Q: The target is a nitrite reductase/ring-hydroxylating ferredoxin subunit from Cocleimonas, or possibly one domain of it.

Target sequence: MKKDSAVTNQFLCKLSDLEDLSCKGFTVDVKQNSSRIFIIRKGDDVFGYLNVCPHALAPLEWNPDDFLDENKEHIICSMHAAKFTIEEGVCIEGPCIGASLTSVNLVIKDGVIYLS

Starting minibinder, 94 residues: QSLLFPESGPMPFERFERRMRELSPYLEDFDAEEFLEILSSFPEEIRERFREHAVLMYASYRSYLEEGYTEREWAIWFLRSMARILRRVERRQQ

Computed backbone of the complex, before any changes:
């Protein structure tokens, strides 16, 4: 498959592919580089972030697609169990004062989620 | 043993075991021997990932102290991370 990601939205998945409060990781093109991201569905909204824990500079998940704490209330990083808000990626617990996940822009069009 | 000056270089399994035992008193509900026994039941690839995780956490140790966290706080976060990961690995094996 040939990609011209600098010009068009990248297909990720259908909204219906995700249950409420479920997550999925992807490898995508961001600013001329292959990058890892993840997305989280919450209701009819989807939030996306770069898969880099800001304090440890490492991927967040230990098991694939597993980005939330046990109660599915917060994003959790496997390094020090730091917790971030789903909607804003803001660190609220753990050793991450002043840190946030880096958001990626998502669009939903006709039930399909794209990286824009 | 000094948490202020973590050992550099690769962490062989013997050093990993020593560190888990040395840190376990910081978290009352963490049983290092139980943790290590369960971990020993997994393939080497899984065990190596835990050692690599520990190396990454130790690489952050000095930065945490400079930000005002105590050695005790770092140790608790370290142990909680290890326990959480182990539980999730166990669940995937069931």
């Amino acid at each position: 498959m040939k990609k011209d990601s600098a010009v068009t939205n990248q297909f990720l998945c259908k909204l219906s592919d995700l249950e409420d409060l479920s997550c999925k990781g992807f490898t995508v093109d961001v600013k001329q580089n292959s990058s890892r991201i993840f997305i989280i569905r919450k209701g009819d909204d989807v939030f996306g972030y770069l898969n880099v824990c800001p304090h440890a500079l490492a991927p967040l998940e230990w098991n694939p697609d597993d980005f939330l704490d046990e109660n599915k209330e917060h994003i959790i990083c496997s390094m020090h169990a730091a917790k971030f808000t789903i909607e804003e990626g803001v660190c609220i617990e753990g050793p991450c004062i002043g840190a946030s996940l880096t958001s990626v822009n998502l669009v939903i069009k006709d039930g399909v989620i794209y990286l824009s | 043993q000094s948490l202020l000056f973590p050992e550099s270089g690769p962490m062989p399994f013997e050093r990993f075991e020593r560190r888990m035992r040395e840190l376990s008193p910081y978290l009352e509900d963490f049983d290092a021997e139980e943790f290590l026994e369960i971990l020993s039941s997994f393939p080497e690839e899984i065990r190596e990932r835990f050692r690599e995780h520990a190396v990454l956490m130790y690489a952050s140790y000095r930065s945490y102290l400079e930000e005002g966290y105590t050695e005790r706080e770092w140790a608790i976060w370290f142990l909680r991370s290890m326990a959480r990961i182990l539980r999730r690995v166990e669940r995937r094996q069931q």

Where do they meet?

A: Mostly on target loops bearing H55, W62, D66, E70, S78 to H80, G94 and P95, with some strand residues such as I76. The binder presents helices 3 and 4, and every swap is on the binder. All structures and binding effects here are model predictions, not experimental findings.

Q: What happens with F50E, E67S and Y69F?

A: The mutant is inferior by the score to the starting design, our reference. In helix 3, F50 lies against target W62 and E67 grazes target H55, while loop residue Y69 hydrogen-bonds to the target's G94 backbone. No reliable pose emerges, but a charge beside tryptophan or the missing hydroxyl could be responsible.

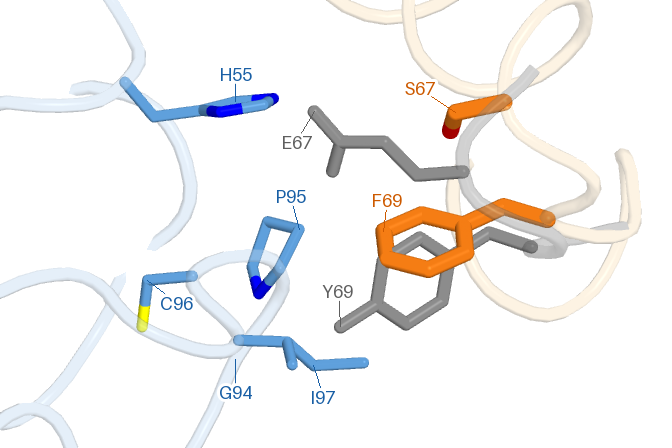
Y69F and E67S laid onto the reference pose near target H55, G94 and P95, with old side chains gray, new ones orange and target residues blue. The close-ups each come from a single predicted structure, whose polar contacts are dashed; the text counts only contacts that most of the models share.

Q: And R49D with Y64V, both in helix 3?

A: They are predicted to impair binding. R49 rests on target W62 and hydrogen-bonds to its backbone; Y64 touches target H55, H80 and P95 and hydrogen-bonds to H80. The mutant's placement is uncertain, though both replacements are shorter and lack those hydrogen-bond donors.

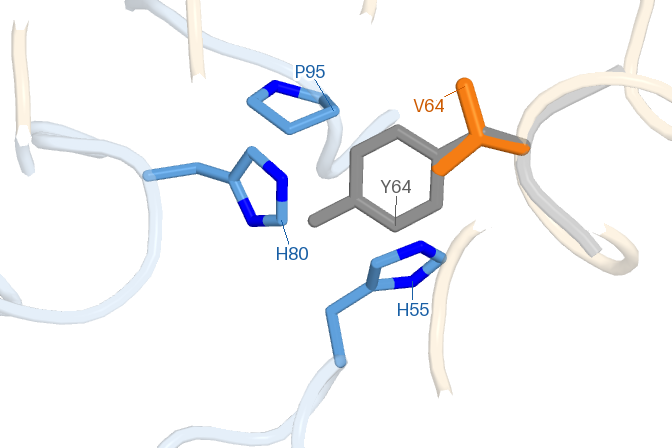
Y64V overlaid on the reference pose beside target H55, H80 and P95.

Q: How about M57S in helix 3, with R84H and R88K in helix 4?

A: This mutant is superior by the score and becomes the reference. S57 only brushes target M79 and H80, where methionine packed. H84 stays against target I76 but gives up arginine's hydrogen bond to the target's L68 backbone. K88 takes over that bond and keeps the salt bridge to target D66, while binder R87 replaces position 88 as the partner of target E70. This rearrangement may help, but no swap is tested alone.

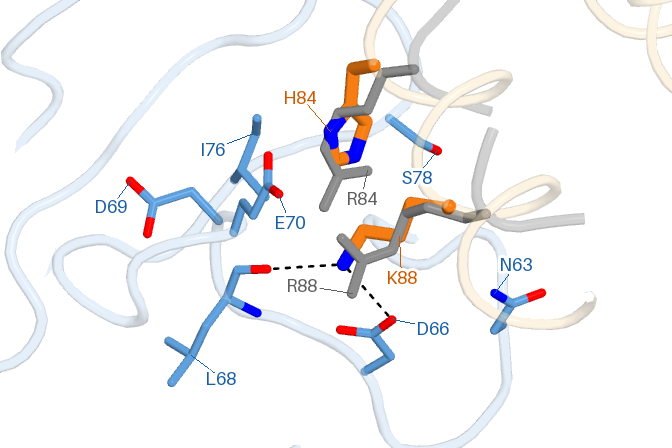
R88K and R84H near target D66, L68, E70 and I76.

Q: What do F50W and S57Q do?

A: Predicted binding is impaired, and the model finds no dependable pose. Both side chains grow, so they may crowd target W62 and M79. Size cannot be the whole explanation, since position 57 accommodates methionine in the starting design.

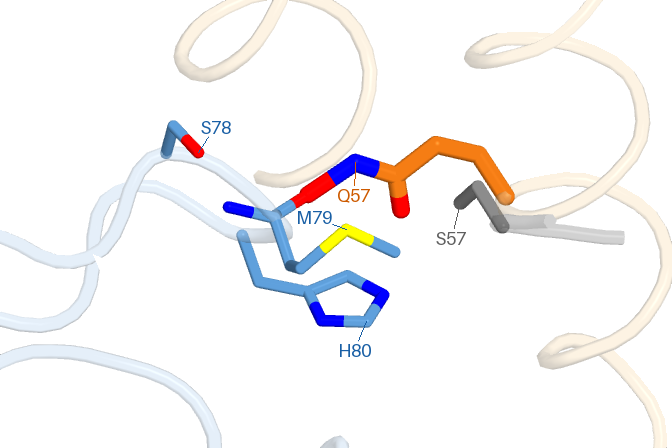
S57Q beside target S78, M79 and H80.

Q: Take R49M, Y64L and H84Y.

A: By the score, this is far inferior, with no trustworthy pose. Methionine and leucine cannot make the side-chain hydrogen bonds to the target's W62 backbone and H80, and tyrosine puts a larger ring by target I76. Any of these might contribute.

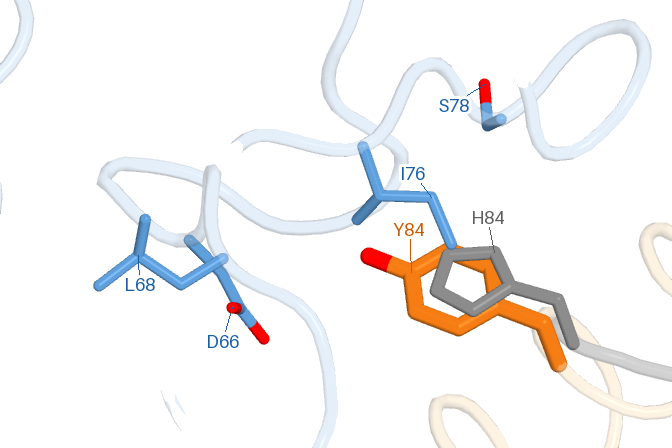
H84Y near target L68, I76 and S78.

Q: What about E67A, plus W77H and R92T in helix 4?

A: The combination is predicted to impair binding. H77 retains tryptophan's contacts with target H80, G94 and P95 but misses E93. T92 scarcely reaches target N63, against which arginine packed, and A67 loses a faint touch on target H55. Thinner coverage may outweigh gains elsewhere, including a hydrogen bond from binder H53 to the target's M79 backbone.

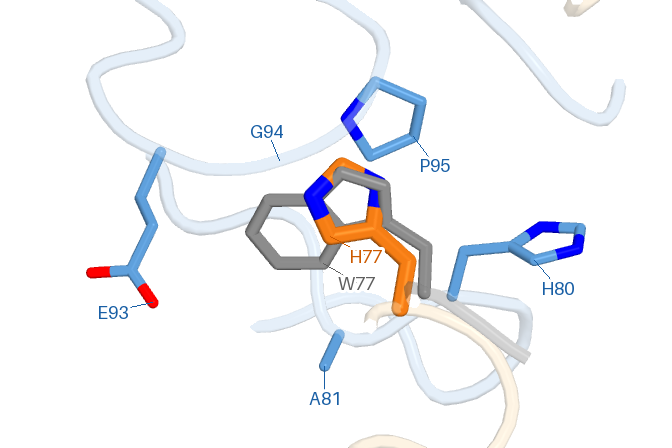
W77H among target H80, E93, G94 and P95.

Q: How does a mutant with Y64M, S81P and K88E fare?

A: It is far inferior by the score and cannot be placed with confidence. In helix 4, S81 hydrogen-bonds to the target's M79 backbone; proline lacks the hydroxyl and tends to break helices. Glutamate at 88 would face target D66 with a like charge, and methionine at 64 forfeits the hydrogen bond to target H80.

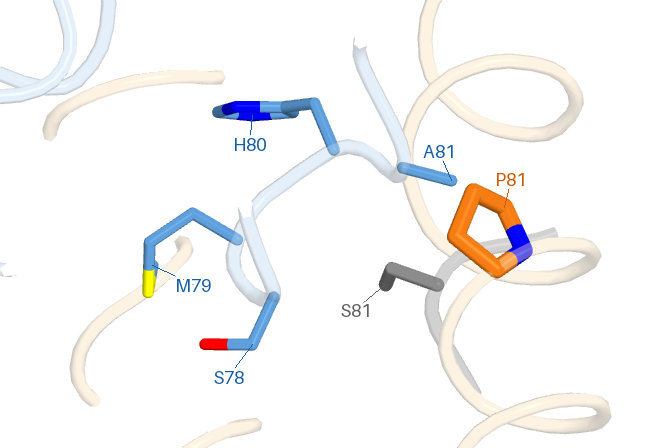
S81P laid onto the reference pose near target S78, M79 and H80.

Q: And E67Q, W77K and H84N?

A: A large impairment of binding is predicted, without a clear pose. Flexible, charged lysine is probably a poor substitute for W77's broad ring over target G94 and P95. Asparagine also offers target I76 less surface, whereas E67 has little contact to lose.

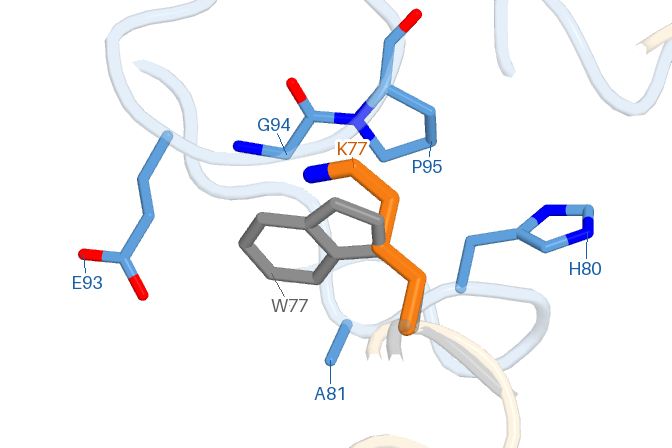
W77K overlaid on the reference pose near target H80, G94 and P95.

Q: Suppose we combine R49L, F50L and V89Y.

A: That mutant is far inferior by the score. All three positions border target W62, with V89 just reaching it from helix 4. The pose is unresolved, but losing R49's hydrogen bond while adding a bulky tyrosine may spoil the fit around that ring.

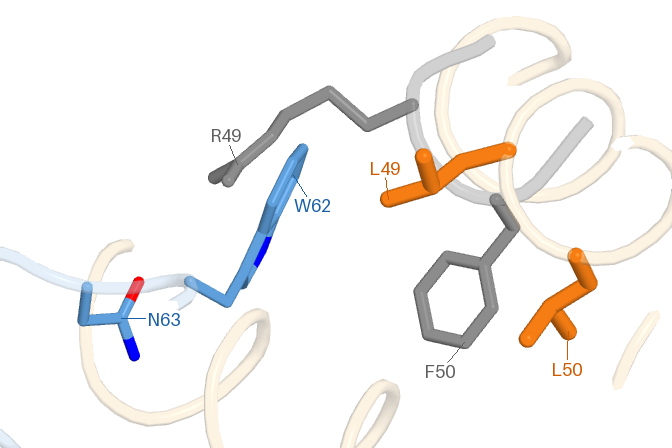
R49L and F50L beside target W62 and N63.

Q: What comes of F50M with I85V in helix 4?

A: The pair is predicted to improve binding and joins the reference. M50 touches target W62 more lightly than phenylalanine, and V85 keeps W62 but loses target S78. Meanwhile binder H53 packs against S78, and binder S57 gains hydrogen bonds to the target's M79 backbone and H80. Slimmer side chains may let helix 3 settle more favorably.

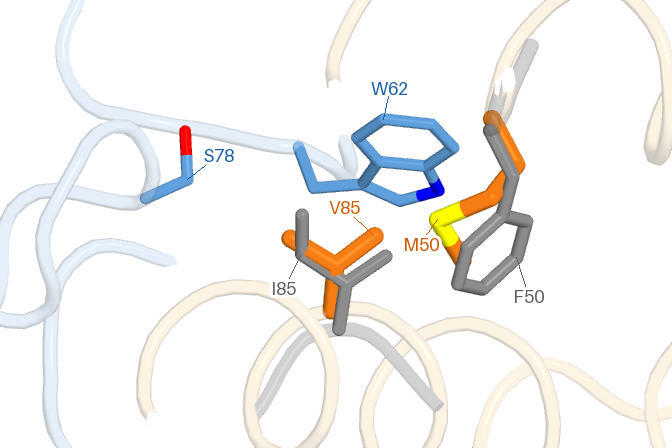
I85V and F50M near target W62 and S78.

Q: Now R49L, L56V and R92Q?

A: The score makes this far inferior. V56, in helix 3, packs more fully against target M79. L49 and Q92 still touch target W62 and N63, respectively, but each loses arginine's hydrogen bond to that residue. Packing apparently does not make up for those bonds.

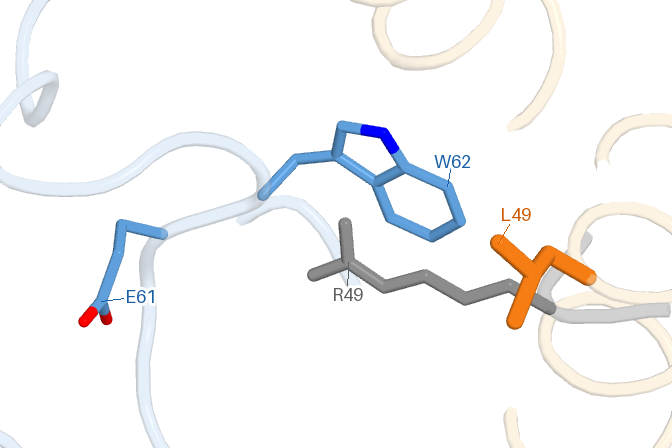
R49L beside target E61 and W62.

Q: What is the effect of S57N and V85P?

A: They are predicted to impair binding severely, leaving no credible pose. Asparagine may not reproduce serine's close hydrogen bonds at target M79 and H80, and proline could distort helix 4 where it meets target W62.

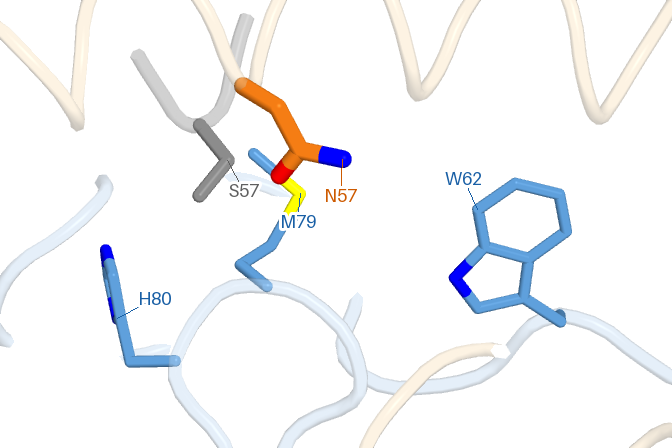
S57N near target W62, M79 and H80.

Q: Consider Y64S, with R80E and R87M in helix 4.

A: This one is far inferior by the score. S64 lets go of target H80 and P95 and only skims H55. Binder E80, replacing an arginine that grazed target A81, brings a like charge near target E93. M87 touches target E70 but cannot form the salt bridge. The acidic target surface probably disfavors both charge changes.

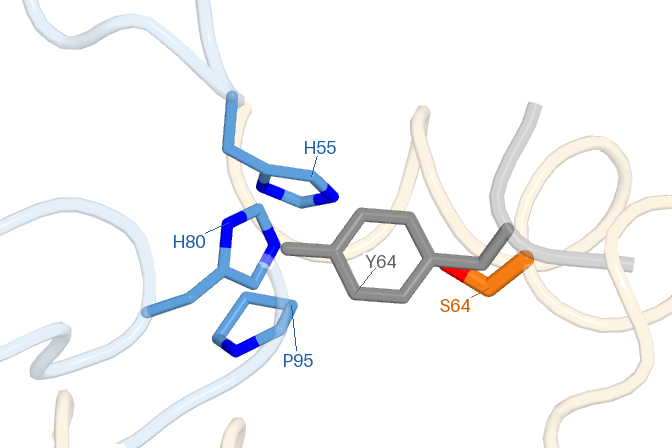
Y64S near target H55, H80 and P95.

Q: And S57E, Y64F and F78L?

A: Binding is predicted to be greatly impaired, and the pose is uncertain. All three positions adjoin target H80, though F78 in helix 4 hardly meets it. Glutamate may fit poorly in serine's hydrogen-bonding spot, and phenylalanine lacks tyrosine's hydroxyl.

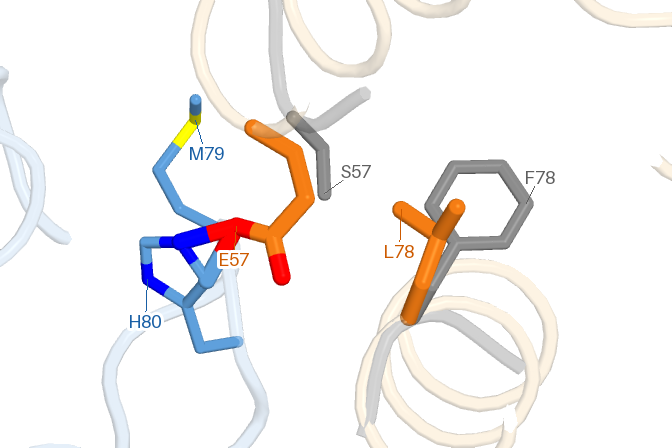
S57E and F78L beside target M79 and H80.

Q: What about L56A, Y61L and Y64D, all in helix 3?

A: Together they are superior by the score, so the reference takes all three. D64 gives up target H80 and P95 but hydrogen-bonds to H55, a natural partner for a carboxylate. Binder W74 and W77 gain packing on target H80, and binder R80 forms a salt bridge with target E93, which W77 leaves. Position 56 still only brushes target M79, and 61 has no lasting target contact. Aspartate's new bond might set it apart from the earlier replacements at 64, but its effect is not isolated.

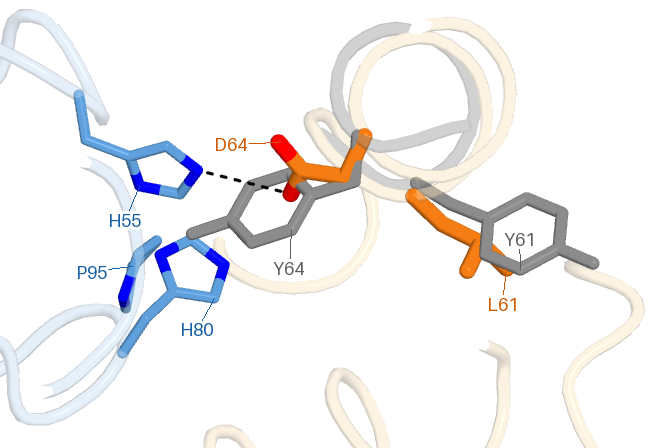
Y64D and Y61L near target H55, H80 and P95.

Q: How do E28G and S60G compare?

A: They are predicted to impair binding sharply. Loop position 28 makes no stable target contact either way. In helix 3, G60 loses serine's hydrogen bond to target H80, and binder S81 loses one to the target's S78 backbone. Glycine may also loosen the helix.

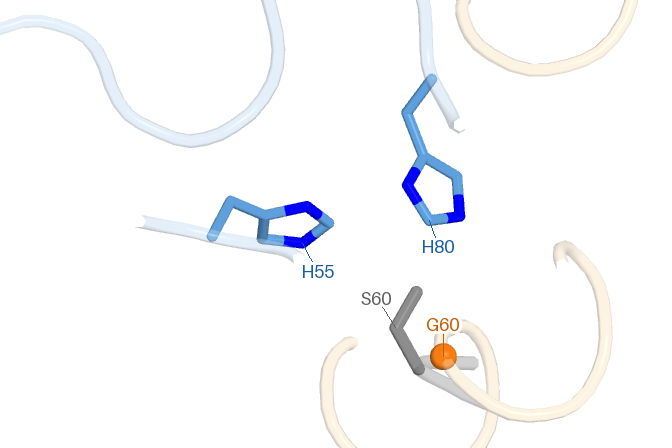
S60G near target H55 and H80.

Q: And R49E with H53M in helix 3?

A: The mutant is far inferior by the score. E49 still lies on target W62 but lacks the hydrogen bond to its backbone. M53 keeps target W62 and M79 yet loses S78, including a backbone hydrogen bond, and binder S81's bond there goes too. A new bond from binder R92 to target N63 seems too little compensation.

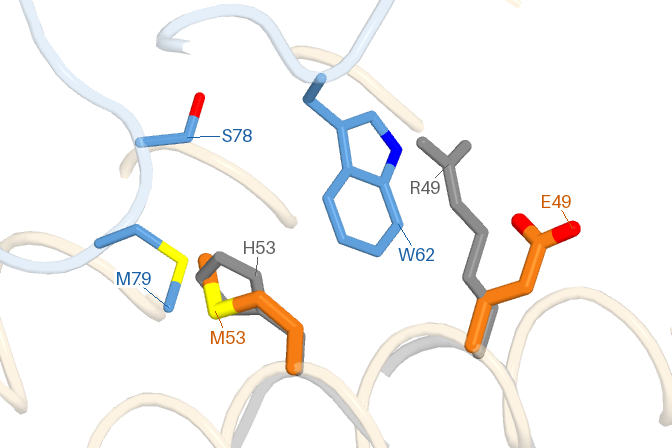
H53M and R49E beside target W62, S78 and M79.

Q: Which design is best overall?

A: The reference carrying F50M, L56A, M57S, Y61L, Y64D, R84H, I85V and R88K. It is far superior to the start by the score, with a confidently predicted interface.

Its sequence: QSLLFPESGPMPFERFERRMRELSPYLEDFDAEEFLEILSSFPEEIRERMREHAVASYASLRSDLEEGYTEREWAIWFLRSMAHVLRKVERRQQ

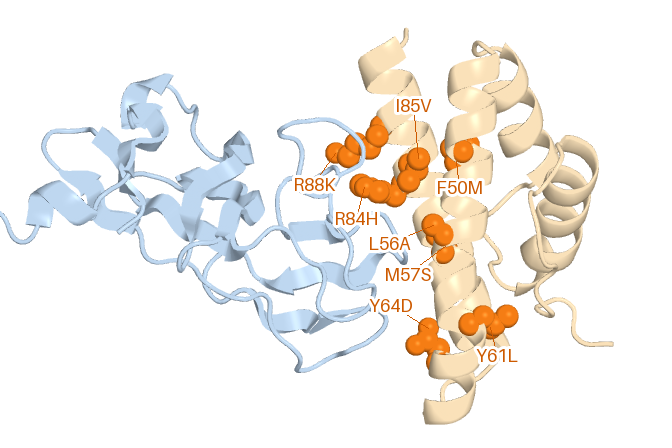
The final complex, with the target pale blue, the binder pale orange and side chains that differ from the start as orange spheres.

Q: What does this target want from a binder?

A: The predictions favor hydrogen bonds to its loop backbone: from binder R49 to W62, and from binder H53, S57 and S81 to S78 and M79. Every mutant replacing R49 is inferior, though always with other swaps. Short polar groups at binder 60 and 64 suit target H80 and H55, binder W74 and W77 cover H80, and binder H84 meets target I76. Around target W62, modest hydrophobic side chains such as binder M50, V85 and V89 are favored. Positive charges at binder 80, 87, 88 and 91 complement target E93, E70 and D66.

The predictions argue against acids facing those acidic residues, proline or glycine in the contacting helices, extra bulk beside target W62, and trading hydrogen bonds for packing alone. Because the swaps come in groups, each single-position preference remains an inference.